# Editing a nanobody against a Gemella RelE/ParE family protein

An aspartate sat beside a pair of leucines on one target helix, placing a negative charge right next to a greasy patch. The target was a plasmid stabilization system protein of the RelE/ParE family from Gemella, and the binder was a nanobody. Nothing was measured at the bench: all structures and binding effects came from a model.

Target sequence: MEYKYQFTSHAEKDLDNILSYLEHNLVSDTAVRNFLEELRLTMENICLFPCSYKLIQNKYINNIAIRKALIMQYILYYSVDSVNKRIIIIRFSHSEQDADKFFKTMNINQ

Starting nanobody: EVQLVESGGGLVQAGGSLRLSCVASGITFSEYFMAWYRQPPGNERDWVATIGRTKTIYADSVKGRFTVSRDNAKNTLYLQMNSLEPEDTATYYCWDIRIFIWGQGTLVTVSS

In silico complex, binder last:
Amino acid sequence: MEYKYQFTSHAEKDLDNILSYLEHNLVSDTAVRNFLEELRLTMENICLFPCSYKLIQNKYINNIAIRKALIMQYILYYSVDSVNKRIIIIRFSHSEQDADKFFKTMNINQ
Amino acid sequence: EVQLVESGGGLVQAGGSLRLSCVASGITFSEYFMAWYRQPPGNERDWVATIGRTKTIYADSVKGRFTVSRDNAKNTLYLQMNSLEPEDTATYYCWDIRIFIWGQGTLVTVSS
């Protein structure tokens, strides 16, 4: 395996919340099944092509390159540590959520 | 390197029970998302259940009959299958969000 994933604790909580929402607030398991399949395929593609997804530009992020991938109505944020061959899954958010608030509160220092 | 190995499959009559195991090797087990999938003969692999940090969710077809559990000390994921039906016949695979390669799986055959 060329790259290994590492999830932040916030990303784990984000994912729990997304799955809970999709399971409880929708009539069937179709949304959960679609989200899980897109997530799996996206994760595989990131592992194969870590730098193929779009870099974000955000005023609270000056010292780390963060990329985003769309999974249904959600955004997966990640960074690539090419030295240690790691992909850091930073957060998941709803596509309409304000990204500035995320990154401001992460205390990302330069 | 890192592998997931499924076991516990076999032949069982309808109405019976089986417990499948999936052991992680080459890595310290964590509370990451893991799942069970199954591939019926001649069909595509299909989602069965997912266990996350605090929650377990099931496909509609197995709710109330299947239970997923995890023993992080043993790096093992379990699938307890009760009230088995012939349509549950499949090769069962475990999946971990960190692992991209499917293992060989474990065959479950449910006879009428």
């Amino acid at each position: 395996m060329e790259y290994k994933y590492q999830f932040t604790s916030h990303a784990e909580k984000d994912l729990d919340n997304i799955l809970s929402y999709l399971e409880h607030n929708l009539v069937s398991d179709t949304a959960v099944r679609n989200f899980l399949e897109e997530l799996r395929l996206t994760m595989e593609n990131i592992c194969l092509f870590p730098c193929s997804y779009k870099l974000i530009q955000n005023k609270y992020i000056n010292n780390i390159a963060i990329r985003k991938a769309l999974i249904m109505q959600y955004i997966l944020y990640y960074s690539v540590d090419s030295v240690n061959k790691r992909i850091i899954i930073i957060r998941f958010s709803h596509s309409e959520q304000d990204a500035d608030k995320f990154f401001k509160t992460m205390n990302i220092n330069q | 390197e890192v592998q997931l190995v499924e076991s516990g499959g076999g032949l069982v009559q309808a109405g019976g029970s089986l417990r499948l195991s999936c052991v992680a090797s080459g890595i310290t087990f964590s509370e990451y998302f893991m799942a069970w999938y199954r591939q019926p003969p001649g069909n595509e692999r299909d989602w069965v259940a997912t266990i996350g940090r605090t929650k377990t969710i099931y496909a509609d077809s197995v709710k109330g009959r299947f239970t997923v559990s995890r023993d992080n000390a043993k790096n093992t994921l379990y699938l307890q299958m009760n009230s088995l039906e012939p349509e549950d016949t499949a090769t069962y695979y475990c999946w971990d969000i960190r692992i991209f390669i499917w293992g060989q799986g474990t065959l479950v055959t449910v006879s009428s």

Numbering runs sequentially along each chain and follows no antibody scheme. All edits were in the binder, each made on the current lead, the best design up to that point.

## Trial 1: A59H

After A59H, predicted affinity was lower. This CDR2 alanine had only grazed target D29 and R33, and histidine found no stable partner. The pose shifted: binder F33 traded target L15 and D16 for E23 and V32, so the cost may have come from moving the whole binder.

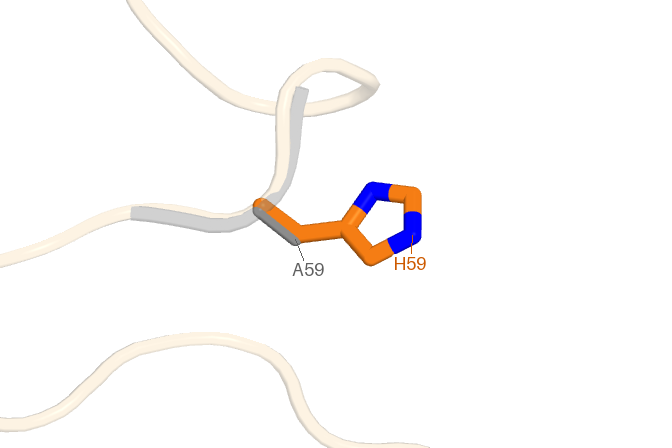
A59H with the old binder overlaid on the new pose, old side chain gray and new orange; target residues, blue in these close-ups, are too distant to appear. Each close-up shows one of several predicted models, with close polar atoms joined by dashes; some don't hold up in repeat predictions, and the text doesn't count them.

## Trial 2: I57F, A59N, F100L

Modeled together, I57F, A59N and F100L appeared to leave binding unaffected. In CDR2, phenylalanine kept isoleucine's contacts with target L19 and E23 and added S20, while asparagine stayed as peripheral as alanine. In CDR3, leucine covered the same target patch as F100: Y5, M43, E44 and C47. The starting design remained the current lead.

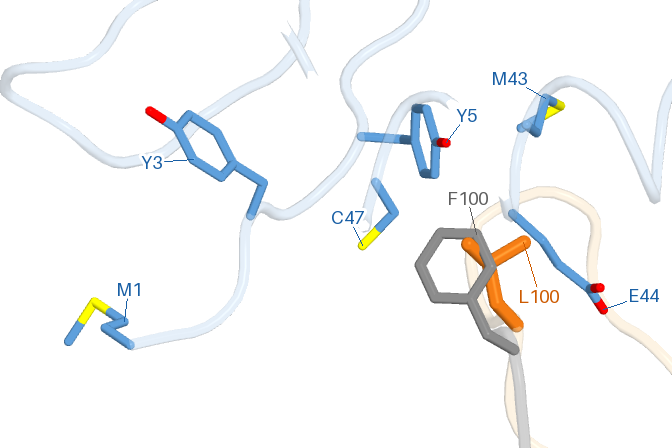
F100L near target Y5, M43, E44 and C47.

## Trial 3: Y32V, A59H, R98W

The combination of Y32V, A59H and R98W appeared to compromise predicted binding. The CDR1 valine still touched target E12, histidine now hydrogen-bonded to target D29, and the CDR3 tryptophan lay against target F7, where arginine had only brushed Y5. These contacts did not explain the decline, although A59H had also fared poorly alone.

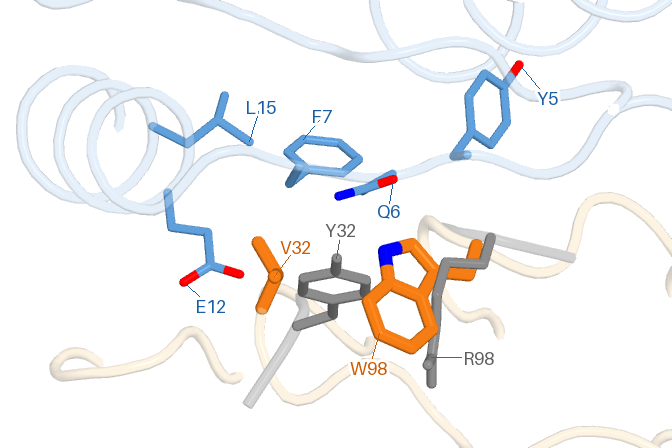
Y32V and R98W near target Y5, F7 and E12.

## Trial 4: Y32F, F33W, F100L

Within the binder, Y32F, F33W and F100L did not alter computed affinity. Positions 32 and 100 kept their partners. The CDR1 tryptophan gave up target L15 but hydrogen-bonded to target D16, while binder T54 lost a hydrogen bond to that same aspartate. Gains and losses may have canceled.

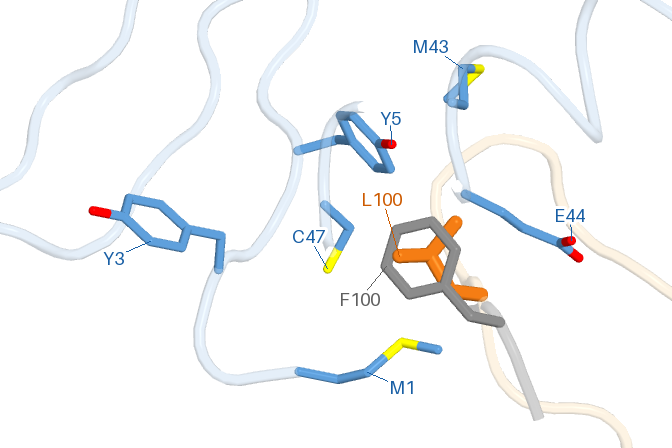
F100L beside target Y5, M43 and C47.

## Trial 5: I97F

I97F was probably indistinguishable from the current lead in predicted binding. The CDR3 isoleucine had rested on target F7 and M43; phenylalanine met target L36 instead, in a different pose. The extra bulk brought no apparent advantage.

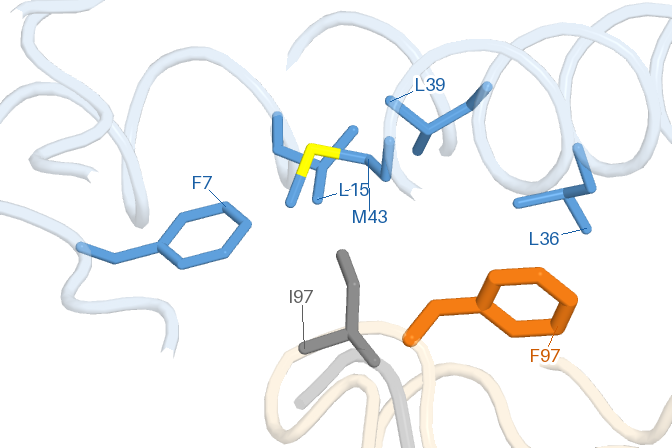
I97F among target F7, L36 and M43.

## Trial 6: I97V

The I97V variant was predicted to bind about as tightly as the current lead. Valine swapped target F7 and M43 for L15, and the pose shifted. Binder Y37 gained a hydrogen bond to target E37, while binder D46 lost its salt bridge to target R33, a seemingly even trade.

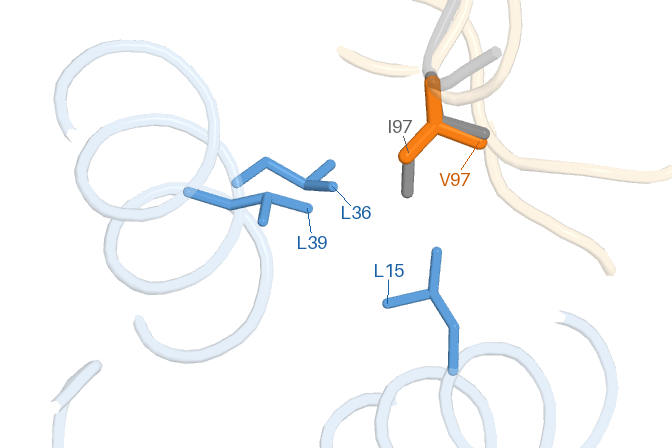
I97V near target L15, L36 and L39, with the old binder overlaid on the new pose.

## Trial 7: F33M

After F33M, predicted affinity was higher. Methionine kept the ring's contacts with target L15 and L19 but left D16, and binder Y32 came off target E12. A flexible, nonpolar chain may have suited the leucines without crowding the aspartate. This became the current lead.

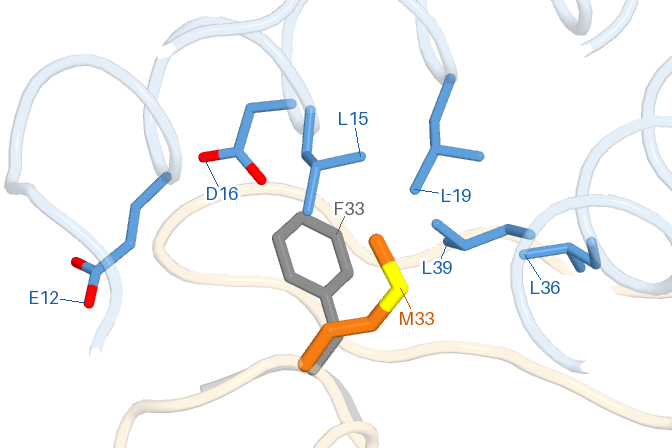
F33M facing target L15, D16 and L19.

## Trial 8: G52D, R53F, T54M

The CDR2 edits G52D, R53F and T54M appeared to impair modeled binding. Aspartate put a negative charge beside target D16, which glycine had hardly touched. Phenylalanine lost arginine's salt bridge to target E12, and the hydrogen bonds from positions 53 and 54 to D16 vanished. Any of these could have hurt on such an acidic surface.

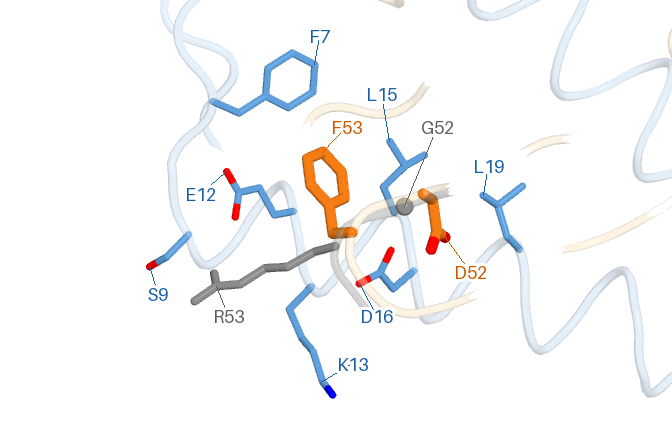
G52D and R53F near target E12, L15, D16 and L19.

## Trial 9: T54V

By itself, T54V appeared to weaken predicted binding. Valine resembles threonine in shape but has no hydroxyl, so the backbone hydrogen bond to target D16 survived while the side-chain bond disappeared. That hydroxyl probably mattered in this arrangement of the loop.

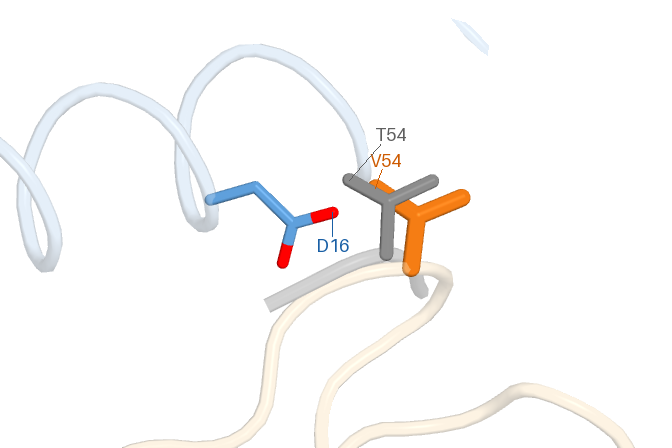
T54V next to target D16.

## Trial 10: F100L

Tested alone, F100L did not change computed affinity. Leucine retained target Y5, M43, E44 and C47 and also reached M1. This patch seemed to accept a sizable nonpolar side chain with or without a ring.

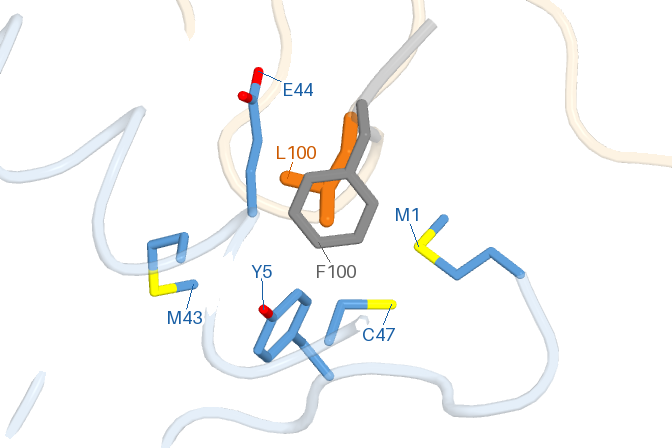
F100L against target M1, Y5, M43, E44 and C47.

## Trial 11: M33F, G52V, I99R

With M33F, G52V and I99R, predicted binding was probably tighter than for the current lead. The restored phenylalanine touched target E12, L15 and D16, and valine covered target D16 and L19, where glycine had offered little. The CDR3 arginine merely brushed target Y5, where isoleucine had no lasting contact.

Next door, binder R98 settled against target F7 and formed a salt bridge with E12, while binder T54 lost its hydrogen bonds to target D16. No single edit could be credited, and all were carried forward in the new current lead.

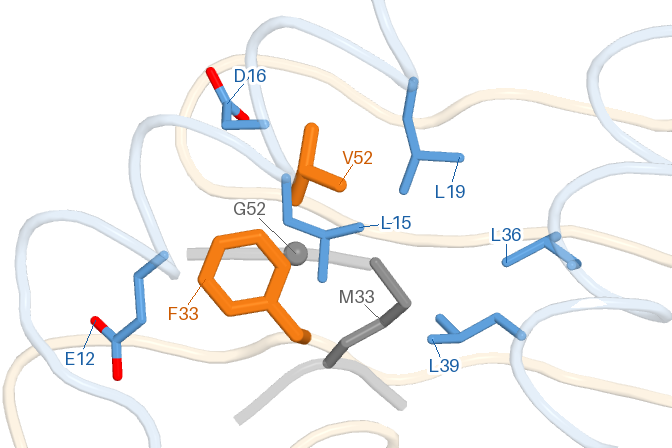
M33F and G52V near target E12, L15, D16 and L19.

## Trial 12: T54N

The T54N variant was expected to bind about as tightly as the current lead. Threonine by now only skimmed target D16 and S20, and asparagine made no persistent contact. With the earlier hydrogen bonds already gone, there was presumably little to lose.

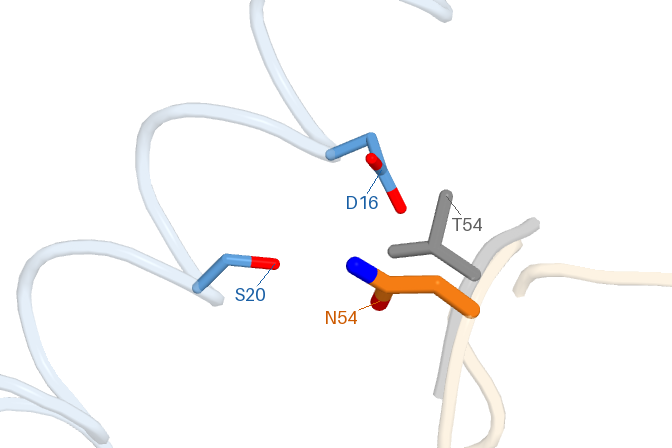
T54N near target D16 and S20.

## Trial 13: I97W

After I97W, predicted affinity was lower. Tryptophan pressed against target L36, L39, R40 and M43, a patch isoleucine had only lightly touched. However, binder F33 and R53 lost their packing and backbone hydrogen bond, respectively, to target D16. Valine and phenylalanine had been tolerated earlier, so this larger ring may have disturbed the neighboring loops.

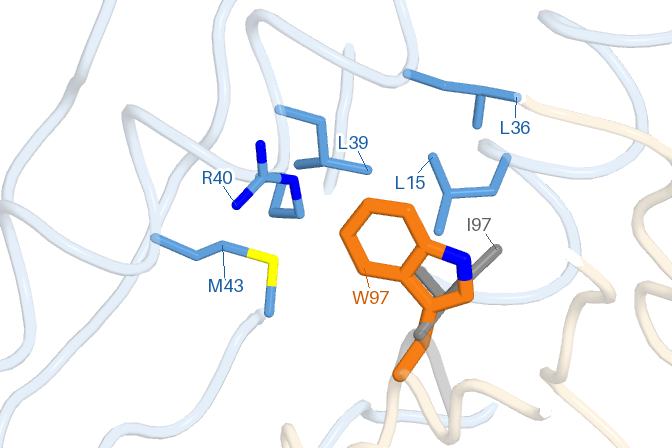
I97W against target L36, L39, R40 and M43.

## Trial 14: I57Y

In the model, I57Y appeared to enhance binding. Tyrosine kept target L19 and E23, extended to S20 and V32, and hydrogen-bonded to the S20 backbone. Binder R53 moved its salt bridge from target E12 to D16, and binder K55 paired with D16 too.

Phenylalanine here had been part of a neutral trio, hinting that the hydroxyl helped, though the backgrounds differed. I57Y joined the current lead.

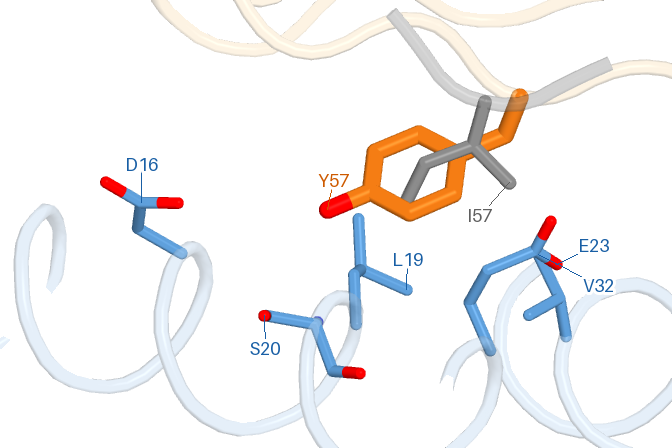
I57Y among target L19, S20, E23 and V32.

## Trial 15: E31D

E31D appeared neutral for predicted binding. The CDR1 glutamate had sat near the like charge of target E12, and the shorter aspartate made no regular contact. Any repulsion relieved was apparently minor, and E31 stayed.

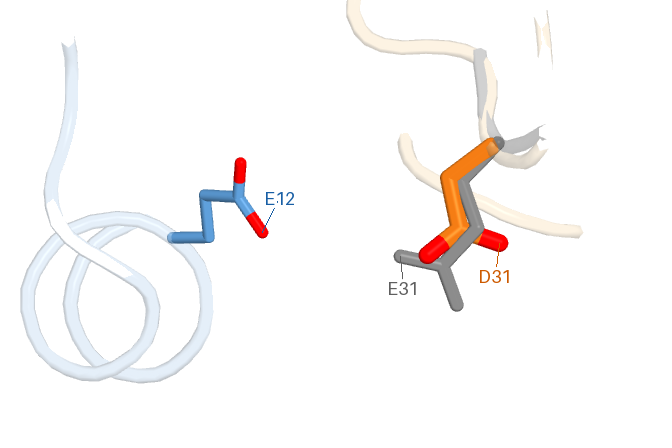
E31D near target E12.

## Trial 16: R99Y

The R99Y change sharply decreased computed affinity. Tyrosine leaned on target K4, whereas arginine had only grazed Y5, and binder K55 lost its salt bridge to target D16. The local contacts hardly explained so large a drop; arginine may have acted indirectly, through loop shape or overall charge.

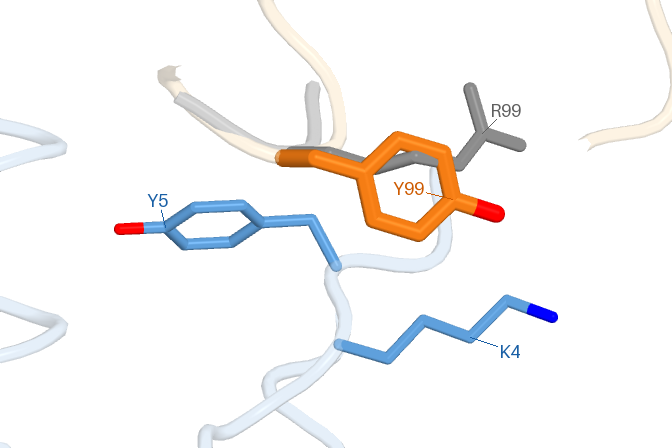
R99Y near target K4 and Y5, with the old binder overlaid on the new pose.

## Trial 17: R53L, R98T, F100N

With R53L, R98T and F100N, predicted binding was probably far looser than for the current lead. Leucine and threonine still touched target D16 and F7, respectively, but the arginines' salt bridges to D16 and E12 were gone. Polar asparagine kept target Y5 and M43 while losing R40 and E44. Lost charge pairing and thinner nonpolar cover were both plausible causes.

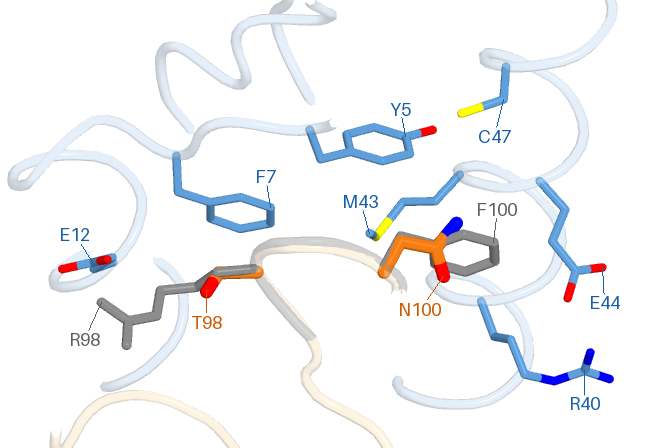
R98T and F100N near target Y5, F7, E12 and M43.

## Trial 18: Y57E

The Y57E variant was predicted to bind far less tightly than the current lead. Glutamate abandoned all of tyrosine's contacts and only skirted target D29, T30 and R33. The pose shifted, and binder D46 lost its salt bridge to target R33. A carboxylate was probably a poor match for a spot lined by target L19, V32 and acidic E23.

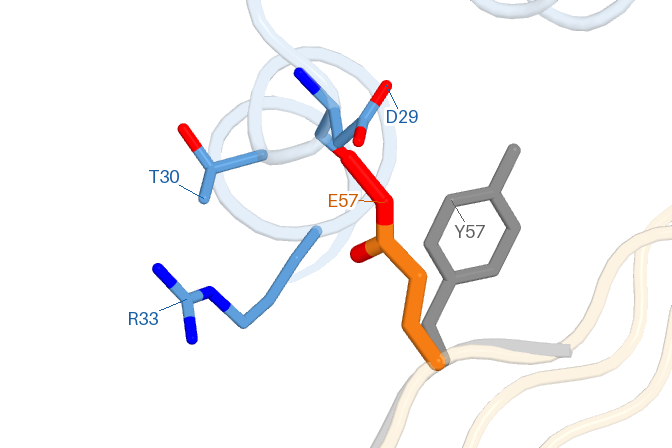
Y57E near target D29, T30 and R33, with the old binder overlaid on the new pose.

## Trial 19: Y32D, R53K, F100L

After Y32D, R53K and F100L, predicted affinity was far lower. Lysine kept the positive charge but lost arginine's salt bridge to target D16, only brushing E12. Position 32 had no settled contact before or after, and leucine let go of target R40. F100L had been neutral in an earlier lead, so suspicion fell mainly on the lost bridge and the added negative charge.

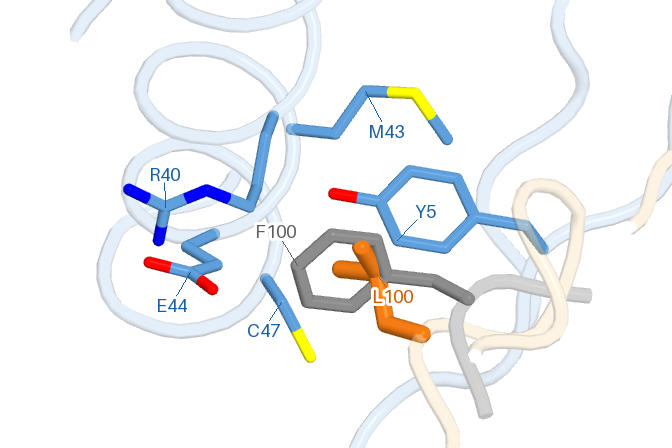
F100L near target Y5, R40, M43 and E44.

## What the target wanted

The best design came from trial 14 and differed from the start by G52V, I57Y and I99R. Its predicted binding was far better than the start's, with a confidently modeled interface.

Final nanobody: EVQLVESGGGLVQAGGSLRLSCVASGITFSEYFMAWYRQPPGNERDWVATIVRTKTYYADSVKGRFTVSRDNAKNTLYLQMNSLEPEDTATYYCWDIRRFIWGQGTLVTVSS

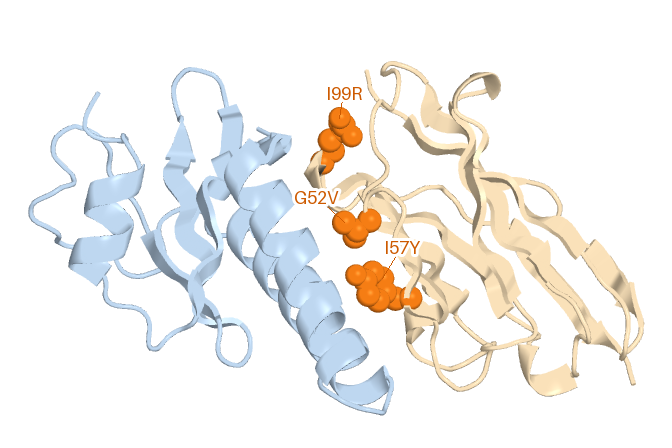
The final complex, target pale blue and binder pale orange, with side chains that differ from the start as orange spheres.

The predictions favored positive side chains facing the target's acidic helix: binder R53 and K55 at D16, and binder R98 at E12. They also favored binder R99, despite its scant direct contact. Tyrosine did best at binder position 57, covering target L19 and V32 and bonding to the S20 backbone.

Nonpolar side chains suited the rest: phenylalanine or methionine at binder position 33 by target L15, valine at 52 (tested only in combination), and phenylalanine or leucine at 100 over target Y5 and M43. The framework was never edited, but binder D46 paired with target R33, W47 covered target V32 and L36, and Y37, W95 and W102 met target R40.

The predictions argued against glutamate at binder position 57, histidine at 59, tryptophan at 97, tyrosine at 99, and removing the T54 hydroxyl while it bonded to target D16. Combinations that replaced binder R53, even with lysine, also fared poorly.